Researcher: One tyrosine on a strand of the target, a cyanobacterial response regulator receiver protein, is touched by both a strand and a helix of our 65-residue minibinder.

The target is: MEFFLGGTKQTTDQRPLVLAVDDNEDNLDLLTYILEVLDCAVITAVNGEDTLALAITYQPDIILLDILLPDLHGIEVIHRLKQNALTSLIPIIAVTALARTQDRDQAILAGCNEYVTKPFNIQNLENLIRYYFVKSKKFFKDRSVTSYEVLVNQPIQQ

The starting binder is: QYRQYRIRLSLPNPTPDDDRVARRILAELKVRLEAAPSDEEFARILRATMESAARIFAEMRRARQ

Predicted structure:
């Protein structure tokens, strides 16, 4: 799936990139709509293995992660993201139907930044996304993290 | 007519060796991506390179322990 080549969107540093993860297409459509309202670029995954690969490949600014995934436990996905130097600093907002306190506590311990249960208030999720985008930019200005960037020009194909 | 992409790597507490390798990876990636003959090849090059970078930095960091 070549999601980063979808459409005519500009991929400048003015738009945050969000990786939205859910195995249900309707949930991804809702998240995509919310993120478009926030003027975010969006890539999507439907399982844990693709989440790990896409996070490494595209370096999103935020990950919205459903813990209930068909192939890997979402806690394991969080662990792997936080153990990899290239993805360890990406904020993770869990958005999931799992409402037990034990599940939330385990996700937070693994490194999840926020835990949002379904059904959620759309405005609240929007506010969290804005907050973590700002916080992520402030954190990168900290001297403990170095960002390396290149600007790549791709010819537009008809 | 061009579409512009910003490709980013972020590393916590990079060593001088990390810095040198990260800069080389991105410089070589830029050349290959701009020469890619199709969107499919562009995506393949990007994915393969970033996955390789993750392994390289994991190995470099493990070697320091």
């Amino acid at each position: 799936m070549e999601f980063f080549l979808g459409g005519t969107k500009q991929t400048t540093d003015q738009r945050p990139l969000v990786l939205a993860v859910d195995d249900n297409e309707d949930n991804l459509d809702l998240l995509t709509y919310i993120l478009e309202v926030l003027d975010c670029a969006v890539i999507t995954a439907v399982n844990g293995e693709d989440t790990l690969a896409l996070a490494i490949t595209y370096q999103p600014d935020i990950i919205l992660l459903d813990i209930l995934l068909p192939d890997l436990h979402g806690i394991e996905v969080i662990h792997r993201l936080k153990q990899n130097a290239l993805t360890s600093l990406i904020p993770i907002i869990a958005v999931t139907a799992l409402a037990r306190t034990q599940d939330r506590d385990q996700a937070i311990l693994a490194g999840c930044n926020e835990y949002v249960t379904k059904p959620f208030n759309i405005q609240n999720l929007e506010n969290l996304i804005r907050y973590y985008f700002v916080k992520s930019k402030k954190f990168f200005k900290d001297r403990s993290v170095t960002s390396y960037e290149v600007l790549v020009n791709q010819p537009i194909q008809q | 007519q061009y579409r512009q992409y910003r490709i980013r790597l972020s590393l916590p507490n990079p060593t001088p060796d990390d810095d040198r390798v990260a800069r080389r990876i991105l410089a070589e990636l830029k050349v290959r991506l701009e020469a890619a003959p199709s969107d499919e090849e562009f995506a393949r090059i990007l994915r393969a390179t970033m996955e390789s970078a993750a392994r390289i930095f994991a190995e470099m960091r493990r070697a320091r322990q």

How do they meet?

Modeller: That tyrosine is Y148. The binder's strand pairs with the target strand running from V145 to P155. Its first helix covers target Y148, V150 and V152, and its second reaches target I56, T57 and Y58. Every structure and binding effect here is a prediction model's presumably sensible guess, and none is measured.

Researcher: The first round is L9H. The binder's strand residue L9 lies against target L86 and Y148 and pairs backbones with Y148. With histidine swapped in, does the binder hold on any differently?

Modeller: Yes, its predicted hold is far weaker, so the starting design remains the incumbent, our best so far. No reliable bound arrangement emerges. A polar ring probably suits this greasy spot poorly.

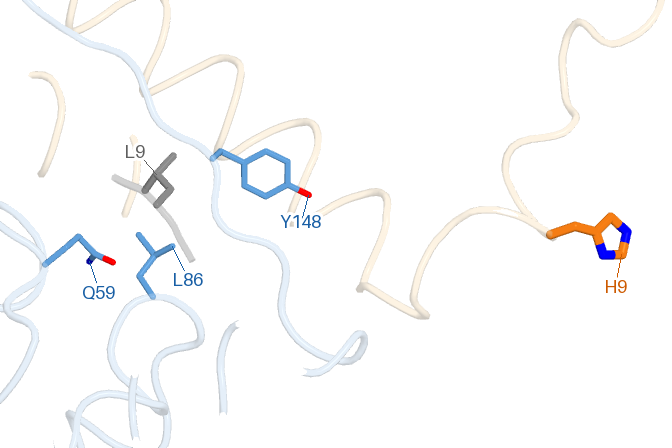
L9H overlaid on the earlier pose, with the old side chain gray, the new one orange, and target Q59, L86 and Y148 blue. Dashes in these pictures mark polar contacts in a single prediction; the discussion ignores those that don't recur across predictions.

Researcher: Binder R6, also on the strand, forms a salt bridge with target E149. Might R6K bind more poorly?

Modeller: No, similar binding is expected, and the incumbent stays. Lysine rests against target E149 and L151 without the bridge. Keeping a positive charge near the glutamate may be enough.

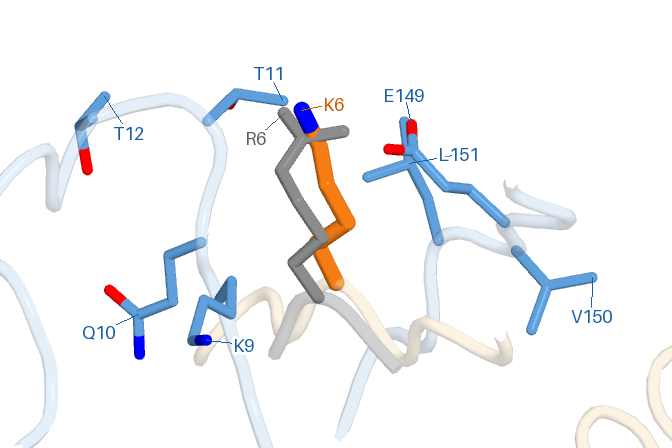
R6K with target T11, E149 and L151.

Researcher: Strand residue Y5 pairs backbones with target V152, and both touches and hydrogen-bonds to Q154. Could Y5F cost the binder some grip?

Modeller: No, the modelled grip tightens, and Y5F enters the incumbent. Phenylalanine keeps the pairing and the Q154 packing, losing the side-chain hydrogen bond. That bond seems dispensable, though the contacts don't explain the gain.

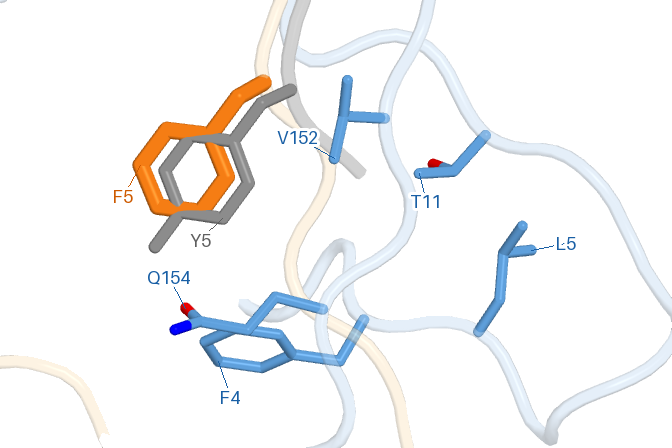
Y5F with target L5, V152 and Q154.

Researcher: In the binder's first helix, K30 lies across target V150 and V152 and hydrogen-bonds to the L151 backbone. Does K30W impair binding?

Modeller: Yes, predicted binding is severely impaired, and the binder can't be placed with confidence. Lysine offers a slim, greasy stem with a polar tip, which a broad, rigid indole probably cannot mimic.

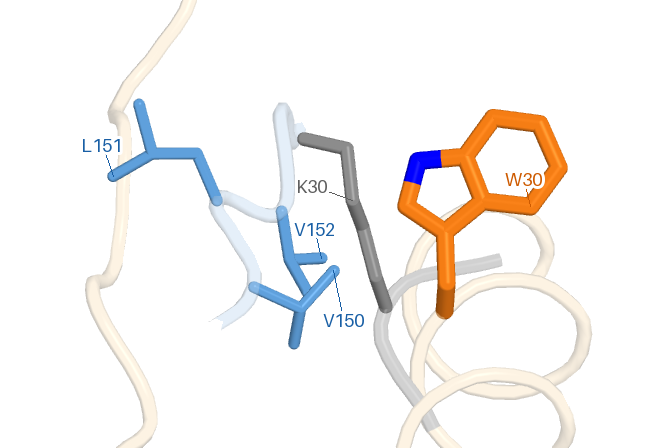
K30W with target V150, L151 and V152.

Researcher: A43, in the binder's second helix, only grazes target Y58. Does A43D sacrifice binding strength?

Modeller: No, computed strength is preserved, though the edit isn't kept. Aspartate also just brushes Y58, while binder A54 loses contact with target L86. The position seems peripheral enough to accept a small charged group.

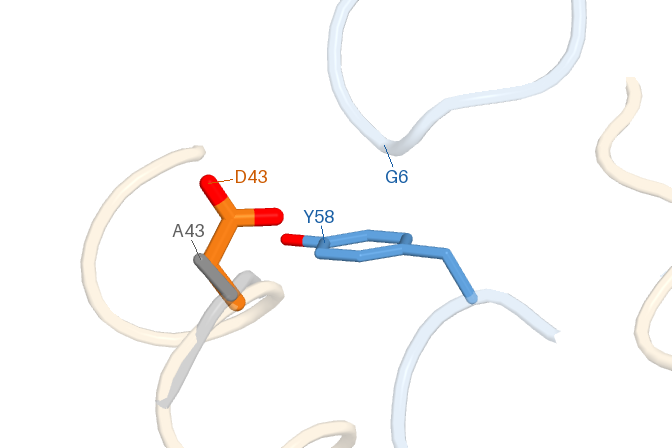
A43D with target G6 and Y58.

Researcher: Binder loop residue S38 hardly reaches target Q154. If we swap in S38N, does the hold change?

Modeller: Not really; the predicted hold is as before, and serine stays. Asparagine makes equally little contact, so this side chain probably contributes little.

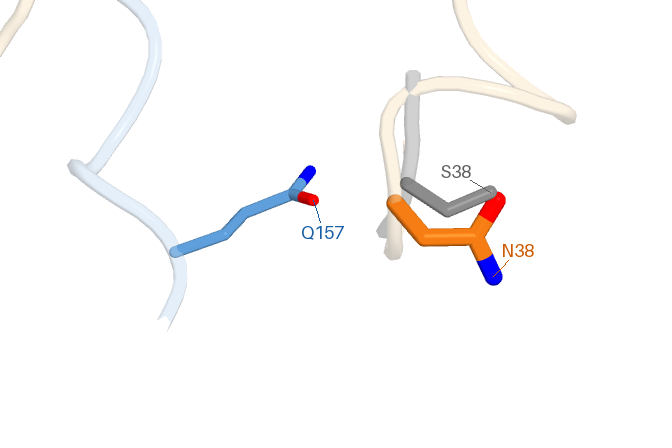
S38N with target Q157.

Researcher: F57, in the binder's second helix, leans on target L86. Might F57N be expected to bind more poorly?

Modeller: Yes, poorer binding is expected. The binder shifts, leaving asparagine skimming target G6 and G7. Its strand gains contacts near the target's N-terminus, but binder I7 leaves target V150, and binder R8 loses its bonds to target Q59 and D61. The ring on L86 may help seat the whole binder.

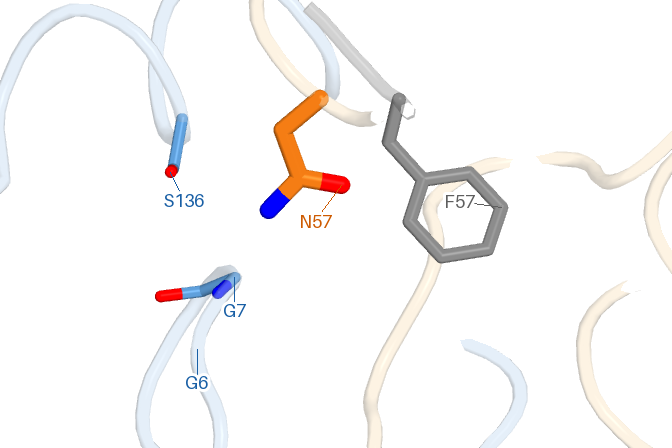
F57N with target G6, G7 and S136, the old binder overlaid on the new pose.

Researcher: On the same helix, A54 nestles against target I56 and L86. Could A54G cost some grip?

Modeller: Yes, the predicted grip loosens. Glycine scarcely meets target N84 and L86, and binder P12 leaves target A85, although binder L9 gains contact with Y148. Removing the methyl probably costs both packing and helix stability.

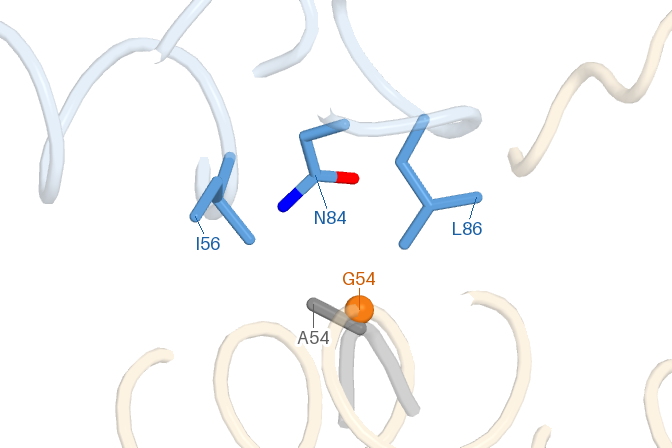
A54G with target I56, N84 and L86.

Researcher: In the incumbent, R6 touches target E149 and L151 and salt-bridges to E149. Does R6M impair binding?

Modeller: Yes, modelled binding suffers greatly, with no dependable placement on the target. Methionine is long and flexible but uncharged. Since lysine is tolerated, the positive charge is probably what matters.

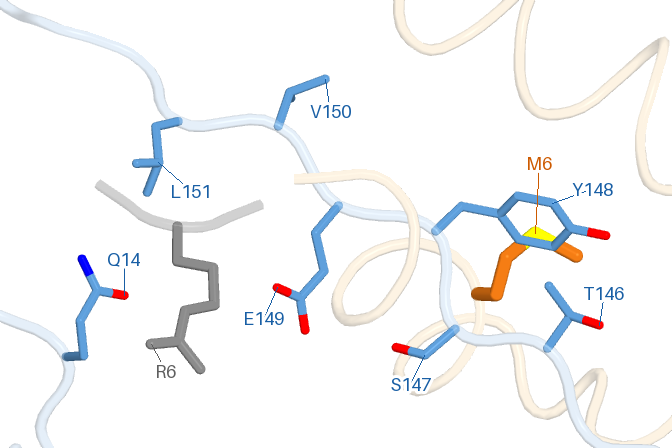
R6M overlaid on the earlier pose, with target S147, E149 and L151.

Researcher: The next round returns to binder A43 and its faint contact with target Y58. Does A43W sacrifice strength?

Modeller: Yes, computed strength drops. Tryptophan does settle against Y58, but binder P12 loses target A85 and binder K30 loses target V150. Given that aspartate is tolerated, the likely trouble is bulk, which buys a local contact while disturbing others.

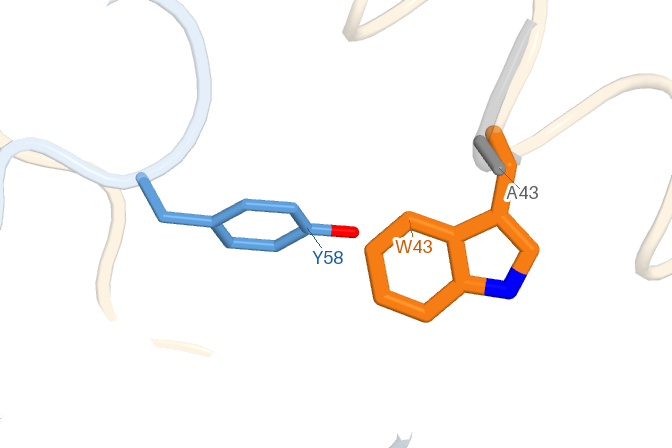
A43W with target Y58.

Researcher: A helical turn along, binder L46 rests on target T57 and Y58. With L46H, does the binder hold on differently?

Modeller: Yes, it is predicted to hold on better, and L46H joins Y5F in the incumbent. Histidine keeps both contacts and hydrogen-bonds to the T57 backbone. Elsewhere, binder S10 gains a hydrogen bond to target Q59, while binder K30 loses V150. The benefit plausibly comes from a ring that both packs and satisfies a polar backbone group.

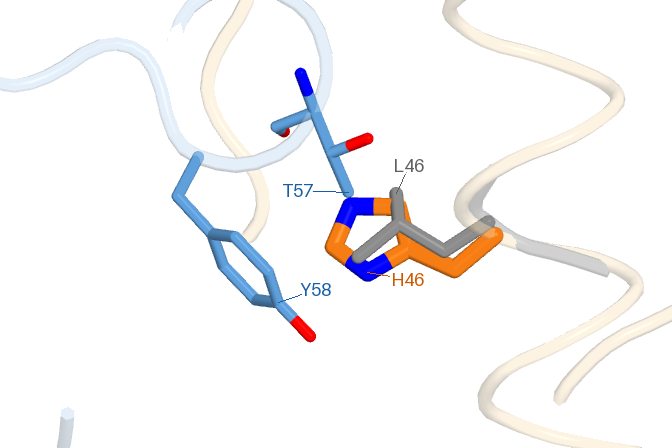
L46H with target T57 and Y58.

Researcher: Y2, at the start of the binder's strand, lies along target N153, Q154 and P155. Might Y2F bind more poorly?

Modeller: No, predicted binding is similar, and tyrosine stays. Phenylalanine touches the same residues, and binder K30 regains target V150. The hydroxyl appears unnecessary.

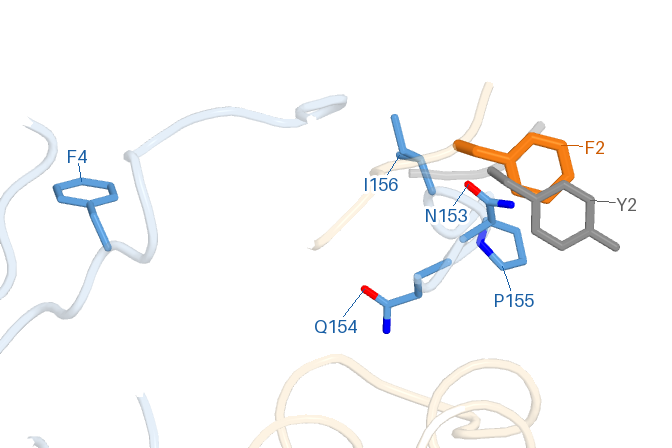
Y2F with target N153, Q154 and P155.

Researcher: Near the strand's other end, binder L11 contacts target L86 and Y148 and pairs backbones with T146. Could L11I cost some grip?

Modeller: Yes, the modelled grip loosens sharply. Isoleucine keeps the pairing and Y148 but loses L86, though binder K30 regains V150. Branching closer to the backbone may stop the side chain from spanning the target's loop and strand.

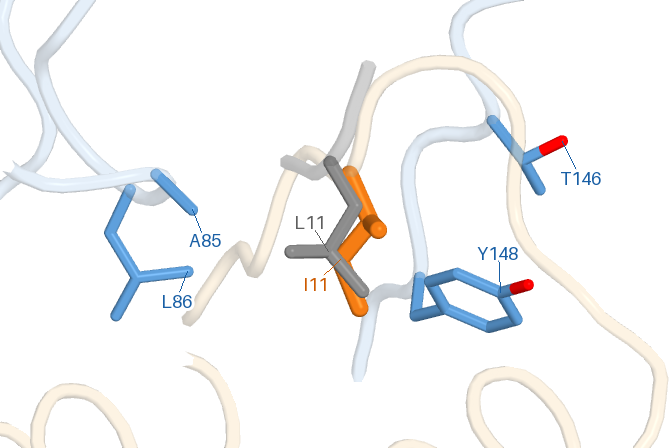
L11I with target A85, L86, T146 and Y148.

Researcher: The binder's strand residue Q4 hydrogen-bonds to target N153. Does Q4M impair binding?

Modeller: No, predicted binding is left intact, and the incumbent stands. Methionine gives up that bond and lies against target L151, perhaps an even trade.

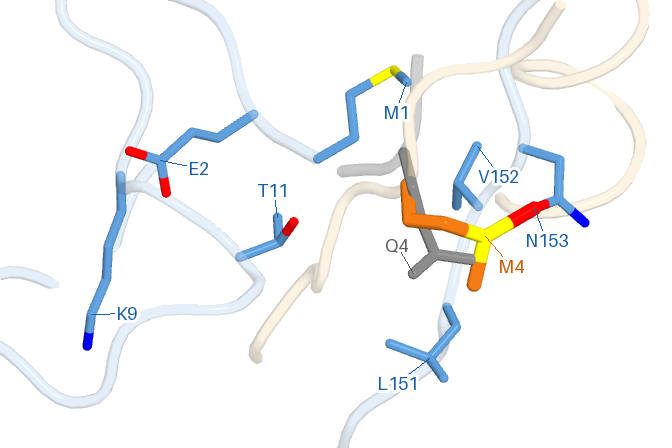
Q4M with target T11, L151 and N153.

Researcher: On that strand, R8 salt-bridges to target D61, hydrogen-bonds to the Q59 backbone, and touches S147 and E149. Does R8H sacrifice strength?

Modeller: Yes, a great deal of computed strength goes. Histidine retains only E149, and the binder also loses other contacts with target Q59 and L89. It is probably too short and too weakly charged to engage D61.

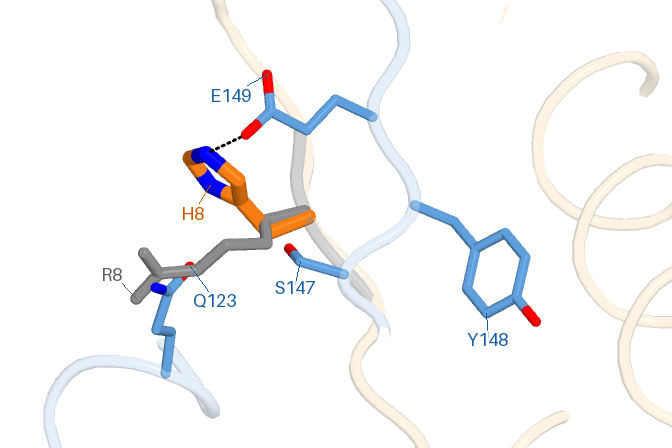
R8H with target S147, Y148 and E149, the old binder overlaid on the new pose.

Researcher: Binder L9 now touches target L86 and pairs backbones with Y148. If we swap in L9I, does the hold change?

Modeller: Yes, the predicted hold improves, and L9I is carried forward with Y5F and L46H. Isoleucine keeps only the pairing. Binder R3 gains target Q10 and binder F5 gains target T8 and K9, while other contacts with Q59 and L86 lapse. Unlike histidine, isoleucine is nonpolar and strongly favors strands, which may steady the pairing, but its own contacts don't explain the gain.

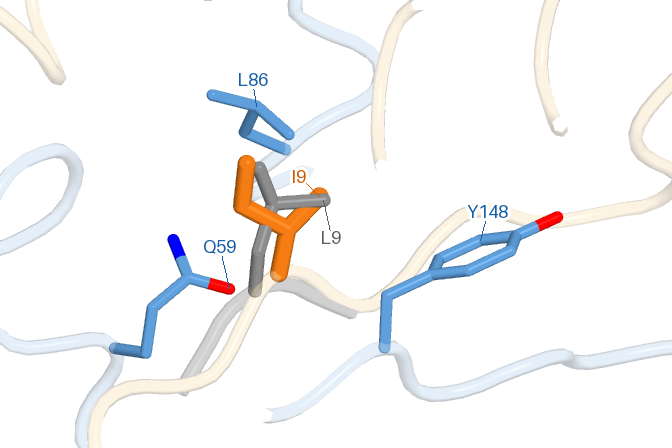
L9I with target Q59, L86 and Y148.

Researcher: Binder F5 now sits among target L5, T8, K9, Q10 and Q154, still paired with V152. Might F5E bind more poorly?

Modeller: Yes, poorer binding is expected. Glutamate keeps the backbone pairing but none of the packing. Binder R3 and Q4 lose links to target Q10 and T11, despite new contacts elsewhere with I156 and Q59. A ring probably gives the target's N-terminal loop a surface to settle on.

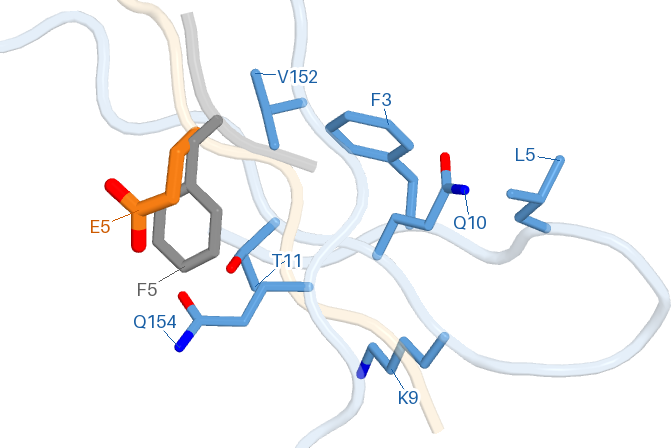
F5E with target L5, K9, Q10, V152 and Q154.

Researcher: With F5 against that same loop and Q154, could F5Y cost the binder some grip?

Modeller: No, the predicted grip stays as before, and phenylalanine remains. Tyrosine keeps the packing and pairing and hydrogen-bonds to target Q154, while binder R3 loses a bond to it. The earlier preference for phenylalanine therefore seems to depend on the surroundings.

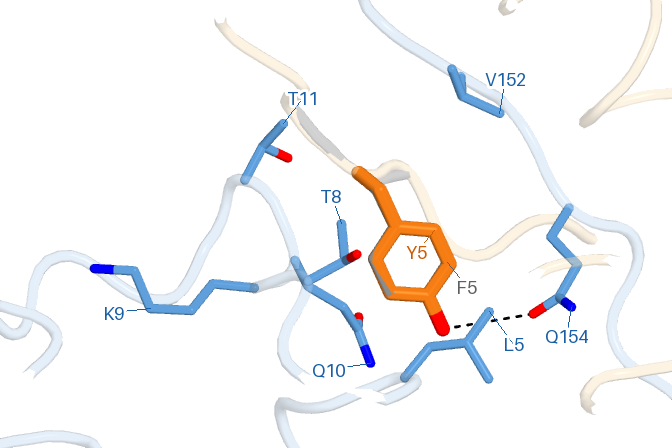
F5Y with target L5, T8, K9, Q10 and Q154.

Researcher: Which design comes out best overall?

Modeller: The one carrying Y5F, L9I and L46H. It is predicted to bind far better than the start, and its interface is modelled with confidence.

Its sequence is: QYRQFRIRISLPNPTPDDDRVARRILAELKVRLEAAPSDEEFARIHRATMESAARIFAEMRRARQ

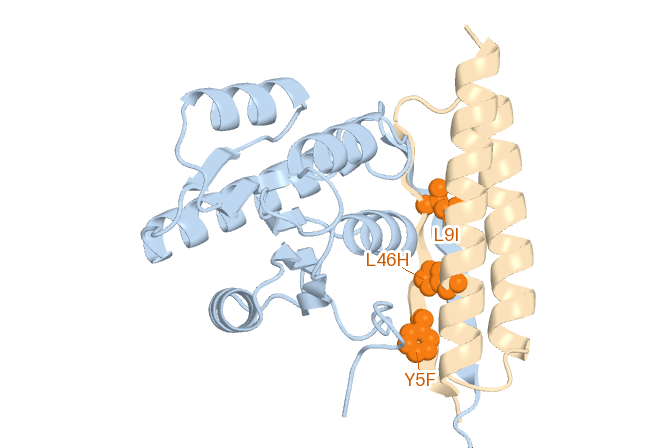
The final complex, with the target pale blue, the binder pale orange, and the side chains changed by Y5F, L9I and L46H as orange spheres.

Researcher: What does this target want from a binder?

Modeller: The predictions favor a strand paired along target T146 to Q154, backed by two helices. On the binder's strand, they favor an aromatic ring at 5, a positive charge at 6 facing target E149, arginine at 8 reaching D61, isoleucine at 9, and leucine at 11 spanning L86 and Y148. On the helices, they favor lysine at 30 across target V150 and V152, histidine at 46 bonding to T57, alanine at 54 against I56, and phenylalanine at 57 on L86.

Binder positions 2, 4 and 38 tolerate the edits tried, and 43 accepts aspartate. The predictions argue against tryptophan at 30 or 43, glycine at 54, losing the charge at 6 or 8, and the polar replacements glutamate at 5, histidine at 9 and asparagine at 57. They also treat leucine and isoleucine as distinct: the same swap improves predicted binding at 9 and greatly weakens it at 11.